Researcher: The target is protein NATD1 from Lampyrinae, possibly just one domain of it: MSKPYFTRYFTYFNNPLRLVGSTKIFRSFSRSQSKINELQDQPERKILSLQLDERNIATVQYERNGDTVDLIHSEIPSELQGKGYGHILAQKTFDYIVENNLRMKITCEFLQKVFEKNKSKYGKYVA

The starting binder is an antibody Fv: VH: QVQLQQSGPGLVKPSQTLSLTCTVAGGSISNAKYAWSWIRQPAGKGLEWIGRIWGSGSASYNPSLKSRVTISVDTSKNQFSLRLSSVTAEDTAVYYCARIKFISGLLAFFLDVWGKGTTVTVSS VL: AIRMTQSPSSLSASVGDRVTITCQASQDIDKFLNWYQQKPGKAPKLLIYVTSKLQTGVPSRFSGSGFGTDFTFTISSLQPEDIATYYCQQDFSEPWTFGQGTKLEIK

Here is the predicted structure of the unmutated complex.
Amino acid sequence: MSKPYFTRYFTYFNNPLRLVGSTKIFRSFSRSQSKINELQDQPERKILSLQLDERNIATVQYERNGDTVDLIHSEIPSELQGKGYGHILAQKTFDYIVENNLRMKITCEFLQKVFEKNKSKYGKYVA
Amino acid sequence: QVQLQQSGPGLVKPSQTLSLTCTVAGGSISNAKYAWSWIRQPAGKGLEWIGRIWGSGSASYNPSLKSRVTISVDTSKNQFSLRLSSVTAEDTAVYYCARIKFISGLLAFFLDVWGKGTTVTVSS
Amino acid sequence: AIRMTQSPSSLSASVGDRVTITCQASQDIDKFLNWYQQKPGKAPKLLIYVTSKLQTGVPSRFSGSGFGTDFTFTISSLQPEDIATYYCQQDFSEPWTFGQGTKLEIK
């Protein structure tokens, strides 16, 4: 009765293991725990998320077709705008594309602006 | 204050293409915080999500309809549209357009604004 | 696709009654569940998002709770204007899916 199970998920707030089978509602207490500044991919929700501090999450909404990821919209919490977090989000997102051998389409205007300043590093990953 | 204004014919013959348009009033279809969706409801029955589109043109469809459906956006007219090909009587329903709102801090999506619906009858 | 099952399919209650509707997901959807009200002849209207958050302008007699696969929608004191069909809907993953609906009538 005391053994927890975690579903492998969609990487979700550094999401921990969860119970499976008929014990449907057991989820680890660490579900809300995520490592600050670690990008998480939630493929079923089509969201990359970045925990900026204990209260603030930045996001990139995407659409994936095969190995090409369309980066549609990014958002920084309003309290943290203008403090460089957008560049951090962009760089971690582009590094995620590189690290996973993906290609990207950059529909998000903000991410496009950051890409243009880093074209030498990421240019060959644009589809 | 955003309103969704639906237009399109209410009667379509079998095997033809159903075409509906939704105009966004009081807001911009290009606002990247929102996506735009079509939902249908056969008379006396439940709601079926058809698909959605971002203002960028990035679309996703219900797999049950994917081979027959296209959703498109026209930013110059502030409109998005539904095309459903090869219709049958089973496509007779009320068709709704709706706005999808995303709240980043909650990682949540919901349909916060709905059009009034267009009754579409597929009649032979 | 994630199946959403509502219970009951229909319900008859008196003004002032506490009404409870349940919604069960075929897999864990965390808190990503919304509730809509559809009055006869009208479009659906959002009442509750993220399981329990009330949309602006929605009376406080409406509430929601749940987590994972099991969700509950409650009207604490039924009013005549609450005659409608109520739908749950998951936004956990596409395709988004609705419950089959619960038709609420006044005795």

Where does it sit?

Modeller: On a set of target strands and nearby loops. I mark binder residues HC or LC, for heavy or light chain, and number each chain sequentially; unmarked residues are the target's. HC CDR3 covers I47, T59, Q61 and E75, while HC CDR1 and CDR2 reach I72 and H73. LC CDR3 meets the charged stretch E44, R45 and K46. All structures are predictions, and changes in binding are judged by a computed score, with no lab measurement.

Researcher: What does HC S60H do?

Modeller: This CDR2 serine hydrogen-bonds to K46. With histidine, predicted affinity decreases sharply from the start. The ring hardly reaches K46, and the binder shifts, losing contacts with I72, T59 and I47 while gaining one with I57. A small hydroxyl probably fits here where a ring cannot.

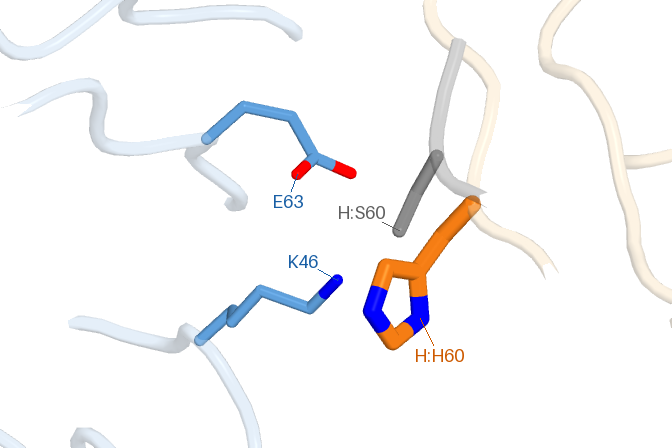
HC S60H is shown with K46 and E63, the old side chain in gray, the new in orange and target residues in blue. Each close-up shows one of several predicted models, with close polar atoms joined by dashes; the text goes by what most predictions agree on, which may be fewer bonds.

Researcher: And HC G105F + LC F32I + LC F92D?

Modeller: The glycine only grazes I57. Both phenylalanines lie against R45, and LC F92 also touches F10 and E44 and makes a backbone hydrogen bond to R45. The variant is far inferior to the start by the score. It has no reliable placement, so its contacts are unknown. Losing the aromatic cover of R45 may be costly, but no single change can be blamed.

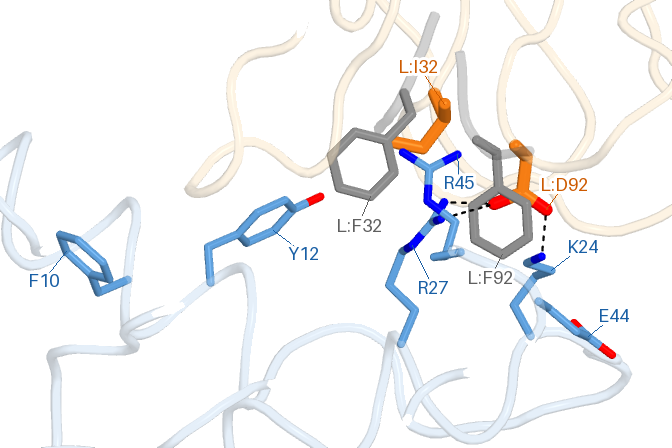
LC F92D + LC F32I are shown with target residues including F10, E44 and R45.

Researcher: What about HC F102H + LC D28E?

Modeller: HC F102, in CDR3, rests on I47, T59 and Q61; LC D28, in CDR1, has no lasting contact. Predicted binding is greatly reduced, and the start remains the current lead. Again the docking is too uncertain to read, though a polar ring may be a poor partner for I47.

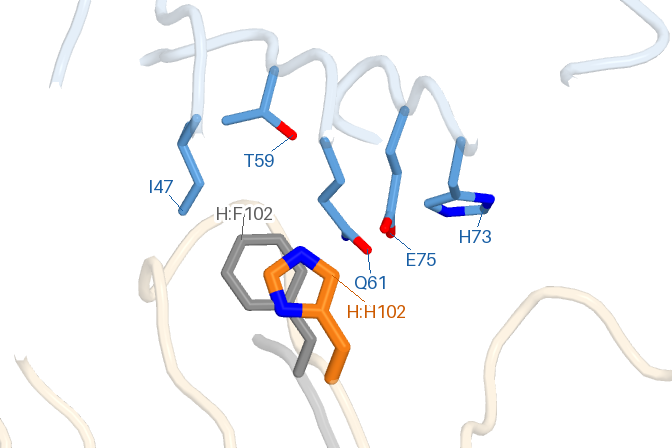
HC F102H is shown with I47, T59, Q61, H73 and E75.

Researcher: How does LC K31R + LC D91T fare?

Modeller: LC K31, in CDR1, has no steady partner, while LC D91, in CDR3, holds R45 by a salt bridge and a backbone hydrogen bond. Predicted affinity increases, making this the current lead. The threonine keeps only the backbone bond, and the arginine finds no steady partner either. The binder shifts, and HC S104 gains a hydrogen bond to the I57 backbone. That may help, but the contacts don't reveal which change is responsible.

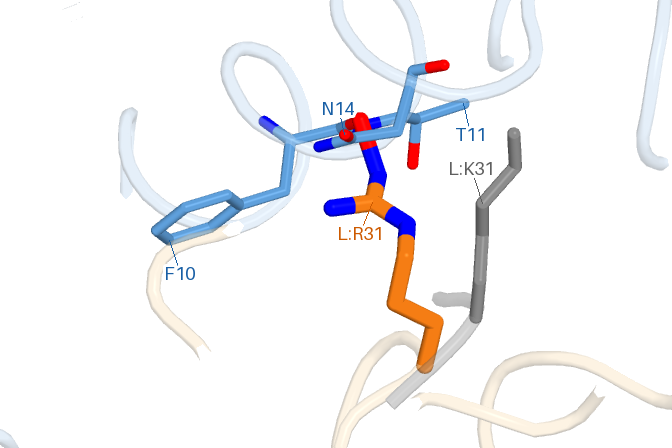
LC K31R is shown with F10, T11 and N14.

Researcher: On that background, what does HC S104V do?

Modeller: Besides bonding to I57, this CDR3 serine hydrogen-bonds to T59 and sits against T59 and E75. Predicted binding is essentially unchanged, so the serine stays. Valine nestles among A58, T59, E75 and P77, and the wider packing plausibly offsets the lost hydrogen bonds.

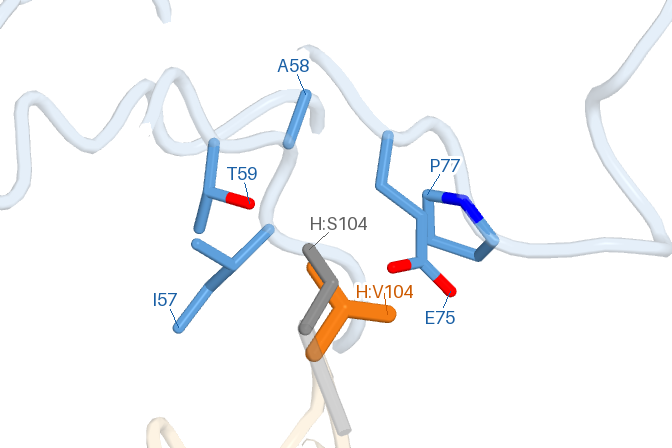
HC S104V is shown with I57, A58, T59, E75 and P77.

Researcher: And HC A35W?

Modeller: The alanine, in CDR1, makes no consistent contact. This variant is expected to be a stronger binder and becomes the current lead. Tryptophan hydrogen-bonds to Q61 and lies against E63 and I72. As the binder adjusts, HC S58 gains a hydrogen bond to D70 and HC W54 leaves Q61. The indole likely fills space that a methyl group cannot reach.

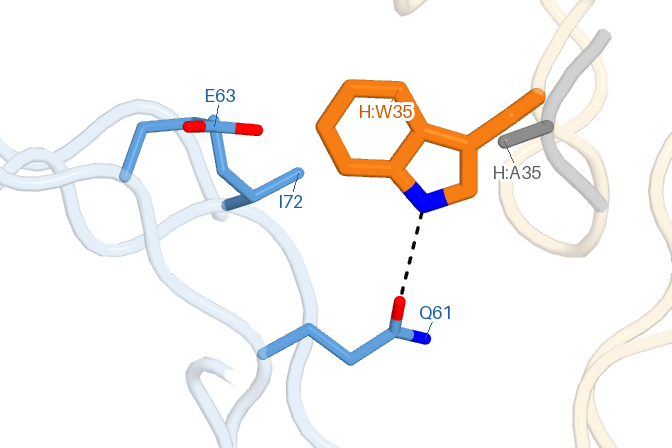
HC A35W is shown with Q61, E63 and I72.

Researcher: What happens with HC S104E?

Modeller: In the current lead, the serine bonds to T59 and touches E75. Glutamate underperforms by a wide margin in silico. It contacts both residues but puts its negative charge beside that of E75. The binder moves, and HC W35 loses E63 and I72, although HC S58 picks up I72. Since valine is tolerated, repulsion seems the likeliest cause.

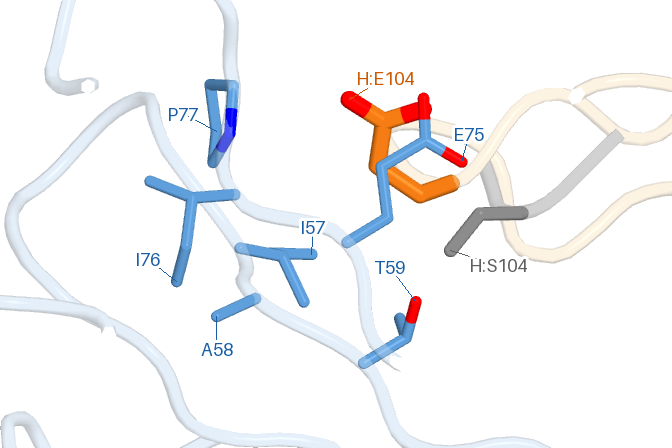
HC S104E is shown with target residues including T59, E75 and P77.

Researcher: What of HC A32S + HC R52L + LC S93K?

Modeller: HC A32, in CDR1, makes a backbone hydrogen bond to H73. HC R52, in CDR2, forms a salt bridge with E63 but lies near the like-charged K46. LC S93, in CDR3, skims E44. Predicted affinity decreases. The new lysine rests against E44, but the serine scarcely meets H73 and the leucine has no stable contact. HC W35 also loses Q61, E63 and I72 in the shifted complex. These losses probably outweigh the gain, though the three changes cannot be separated.

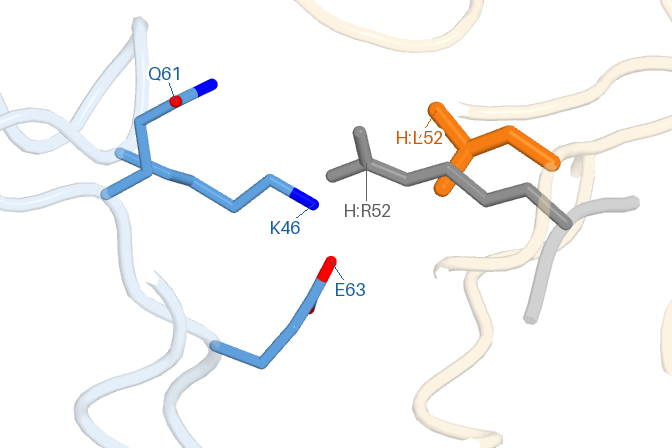
HC R52L is shown with K46, Q61 and E63.

Researcher: How about HC A32G + HC S104V + HC L107M?

Modeller: The alanine bonds to H73, and the serine meets T59 and E75. HC L107, in CDR3, touches I47 and makes a backbone hydrogen bond to R45. The variant is superior by the score and becomes the current lead. Both backbone bonds survive, valine again covers A58, T59, E75 and P77, and methionine spans I47, I57 and T59. HC S58 gains I72, while HC W35 loses E63. Broader nonpolar packing may explain the result, but no change earns the credit alone.

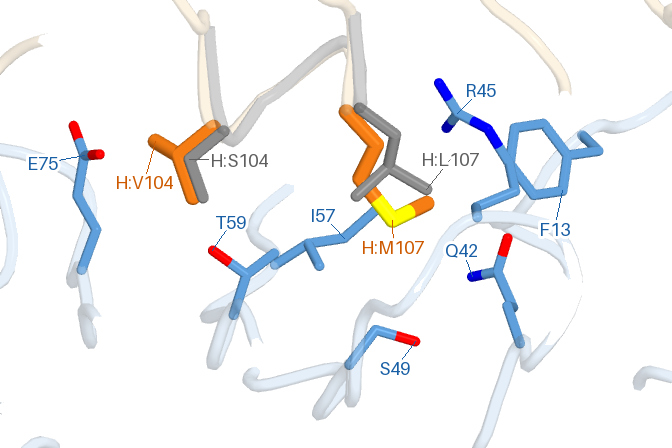
HC L107M + HC S104V are shown with target residues including R45, I57, T59 and E75.

Researcher: What does HC F102H do by itself?

Modeller: The phenylalanine still covers I47, T59 and Q61. This variant is expected to be a weaker binder than the current lead. Histidine touches Q61 and hydrogen-bonds to it, but gives up I47 and T59, and HC M107 loses I57. The new bond apparently cannot repay the lost hydrophobic contact.

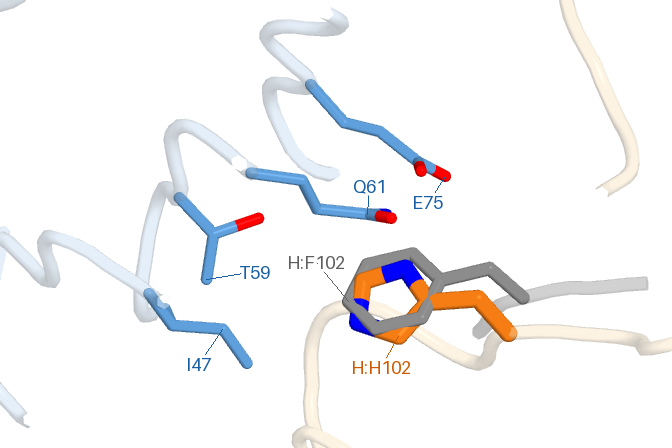
HC F102H is shown with I47, T59, Q61 and E75.

Researcher: And HC G32R + HC S58W + LC F32Y?

Modeller: The glycine has its backbone bond to H73, the CDR2 serine bonds to D70 and touches I72, and the CDR1 phenylalanine lies against R45. Predicted binding is reduced. Arginine touches H73 without the backbone bond, tryptophan adds E63, and tyrosine adds a hydrogen bond to R45. The shifted binder gains contacts with Q61 and E44, but HC W54 loses I72, HC F102 loses Q61 and HC M107 loses I57. Perhaps the combined bulk displaces more useful packing.

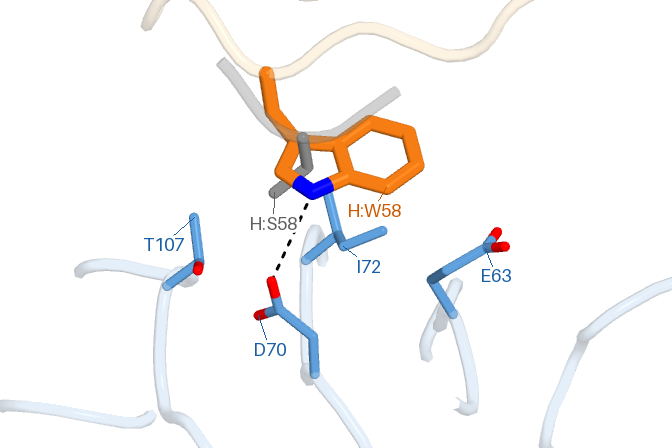
HC S58W is shown with E63, D70, I72 and T107.

Researcher: How does HC M107N compare?

Modeller: Methionine spans I47, I57 and T59, with a backbone bond to R45. Predicted binding is about the same, so the current lead stands. Asparagine keeps I57 and the backbone bond and adds hydrogen bonds to Q42 and R45, while LC T91 loses its bond to R45. Polar contacts seem able to substitute for packing here.

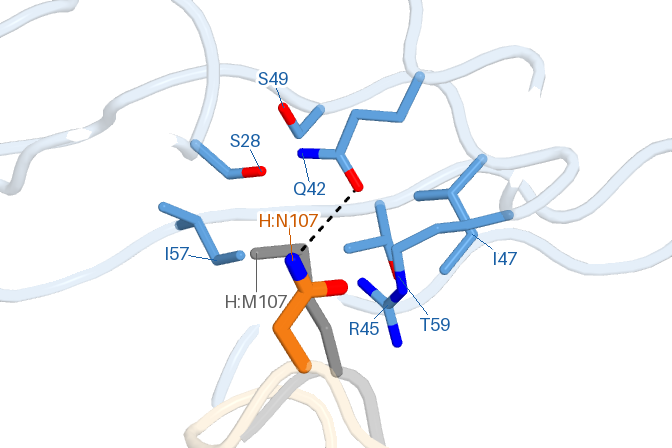
HC M107N is shown with target residues including Q42, R45, I47 and I57.

Researcher: What about LC F92L?

Modeller: This CDR3 ring now rests on E44 and R45. Predicted affinity holds roughly level, and the change is not kept. Leucine touches the same pair despite a shift, suggesting that an aliphatic side chain is enough.

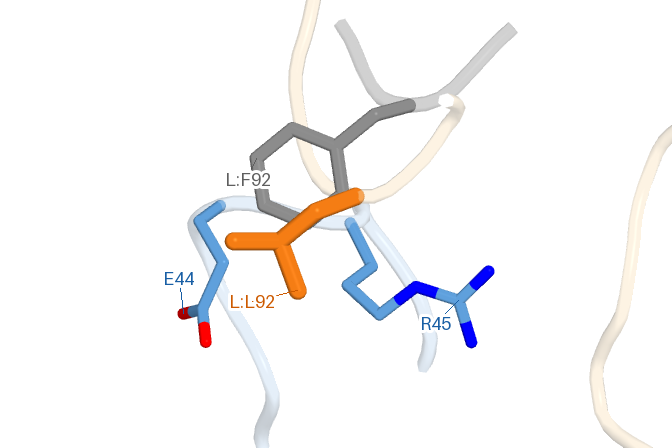
LC F92L is shown with E44 and R45.

Researcher: And HC F109W?

Modeller: The phenylalanine, in CDR3, contacts I47 and Q61. The variant is comparable by the score, so the current lead stays. Tryptophan retains both contacts, reaches R45 and hydrogen-bonds to Q61. The contacts don't explain why this brings no gain.

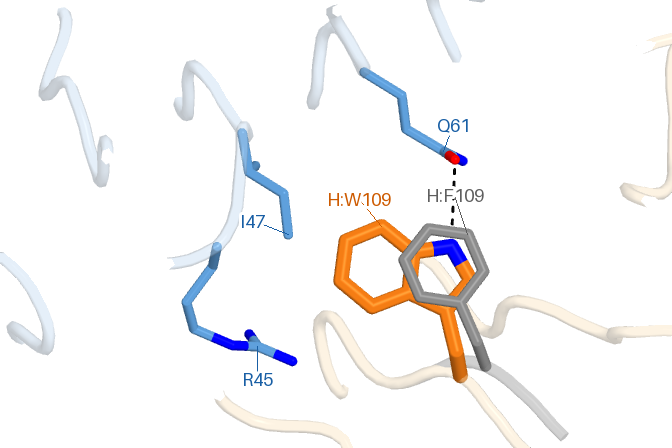
HC F109W is shown with R45, I47 and Q61.

Researcher: Which design is best overall?

Modeller: The one carrying HC A32G + HC A35W + HC S104V + HC L107M + LC K31R + LC D91T. Its interface is confidently modelled, and it is expected to be a much stronger binder than the start: VH: QVQLQQSGPGLVKPSQTLSLTCTVAGGSISNGKYWWSWIRQPAGKGLEWIGRIWGSGSASYNPSLKSRVTISVDTSKNQFSLRLSSVTAEDTAVYYCARIKFIVGLMAFFLDVWGKGTTVTVSS VL: AIRMTQSPSSLSASVGDRVTITCQASQDIDRFLNWYQQKPGKAPKLLIYVTSKLQTGVPSRFSGSGFGTDFTFTISSLQPEDIATYYCQQTFSEPWTFGQGTKLEIK

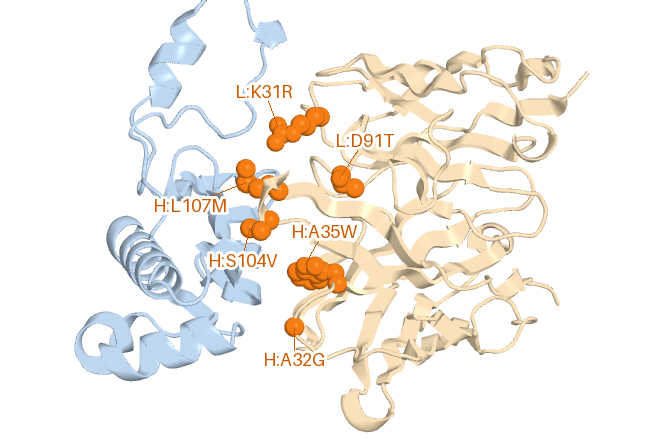
The whole final complex is shown with the target pale blue, the binder pale orange and side chains that differ from the start as orange spheres.

Researcher: What does this target want from a binder?

Modeller: The predictions favor hydrophobic cover over I47, T59 and Q61, with phenylalanine at HC 102 and phenylalanine or tryptophan at HC 109. They favor tryptophan at HC 35, reaching Q61 and I72. HC 104 suits a small, uncharged residue, and HC 107 accepts methionine or asparagine.

The best design also surrounds R45 with LC F32, a hydrophobic side chain at LC 92 and backbone hydrogen bonds, with no need for an acid at LC 91. It pairs LC E94 with K46, lays HC W54 against I72 and H73, and keeps HC 32 and HC 58 small, though none of these is examined alone.

The predictions argue against histidine at HC 60 or HC 102 and against negative charge beside E75. With less certainty, because the changes come in groups, they also disfavor replacing HC R52 with leucine or removing both LC rings from R45.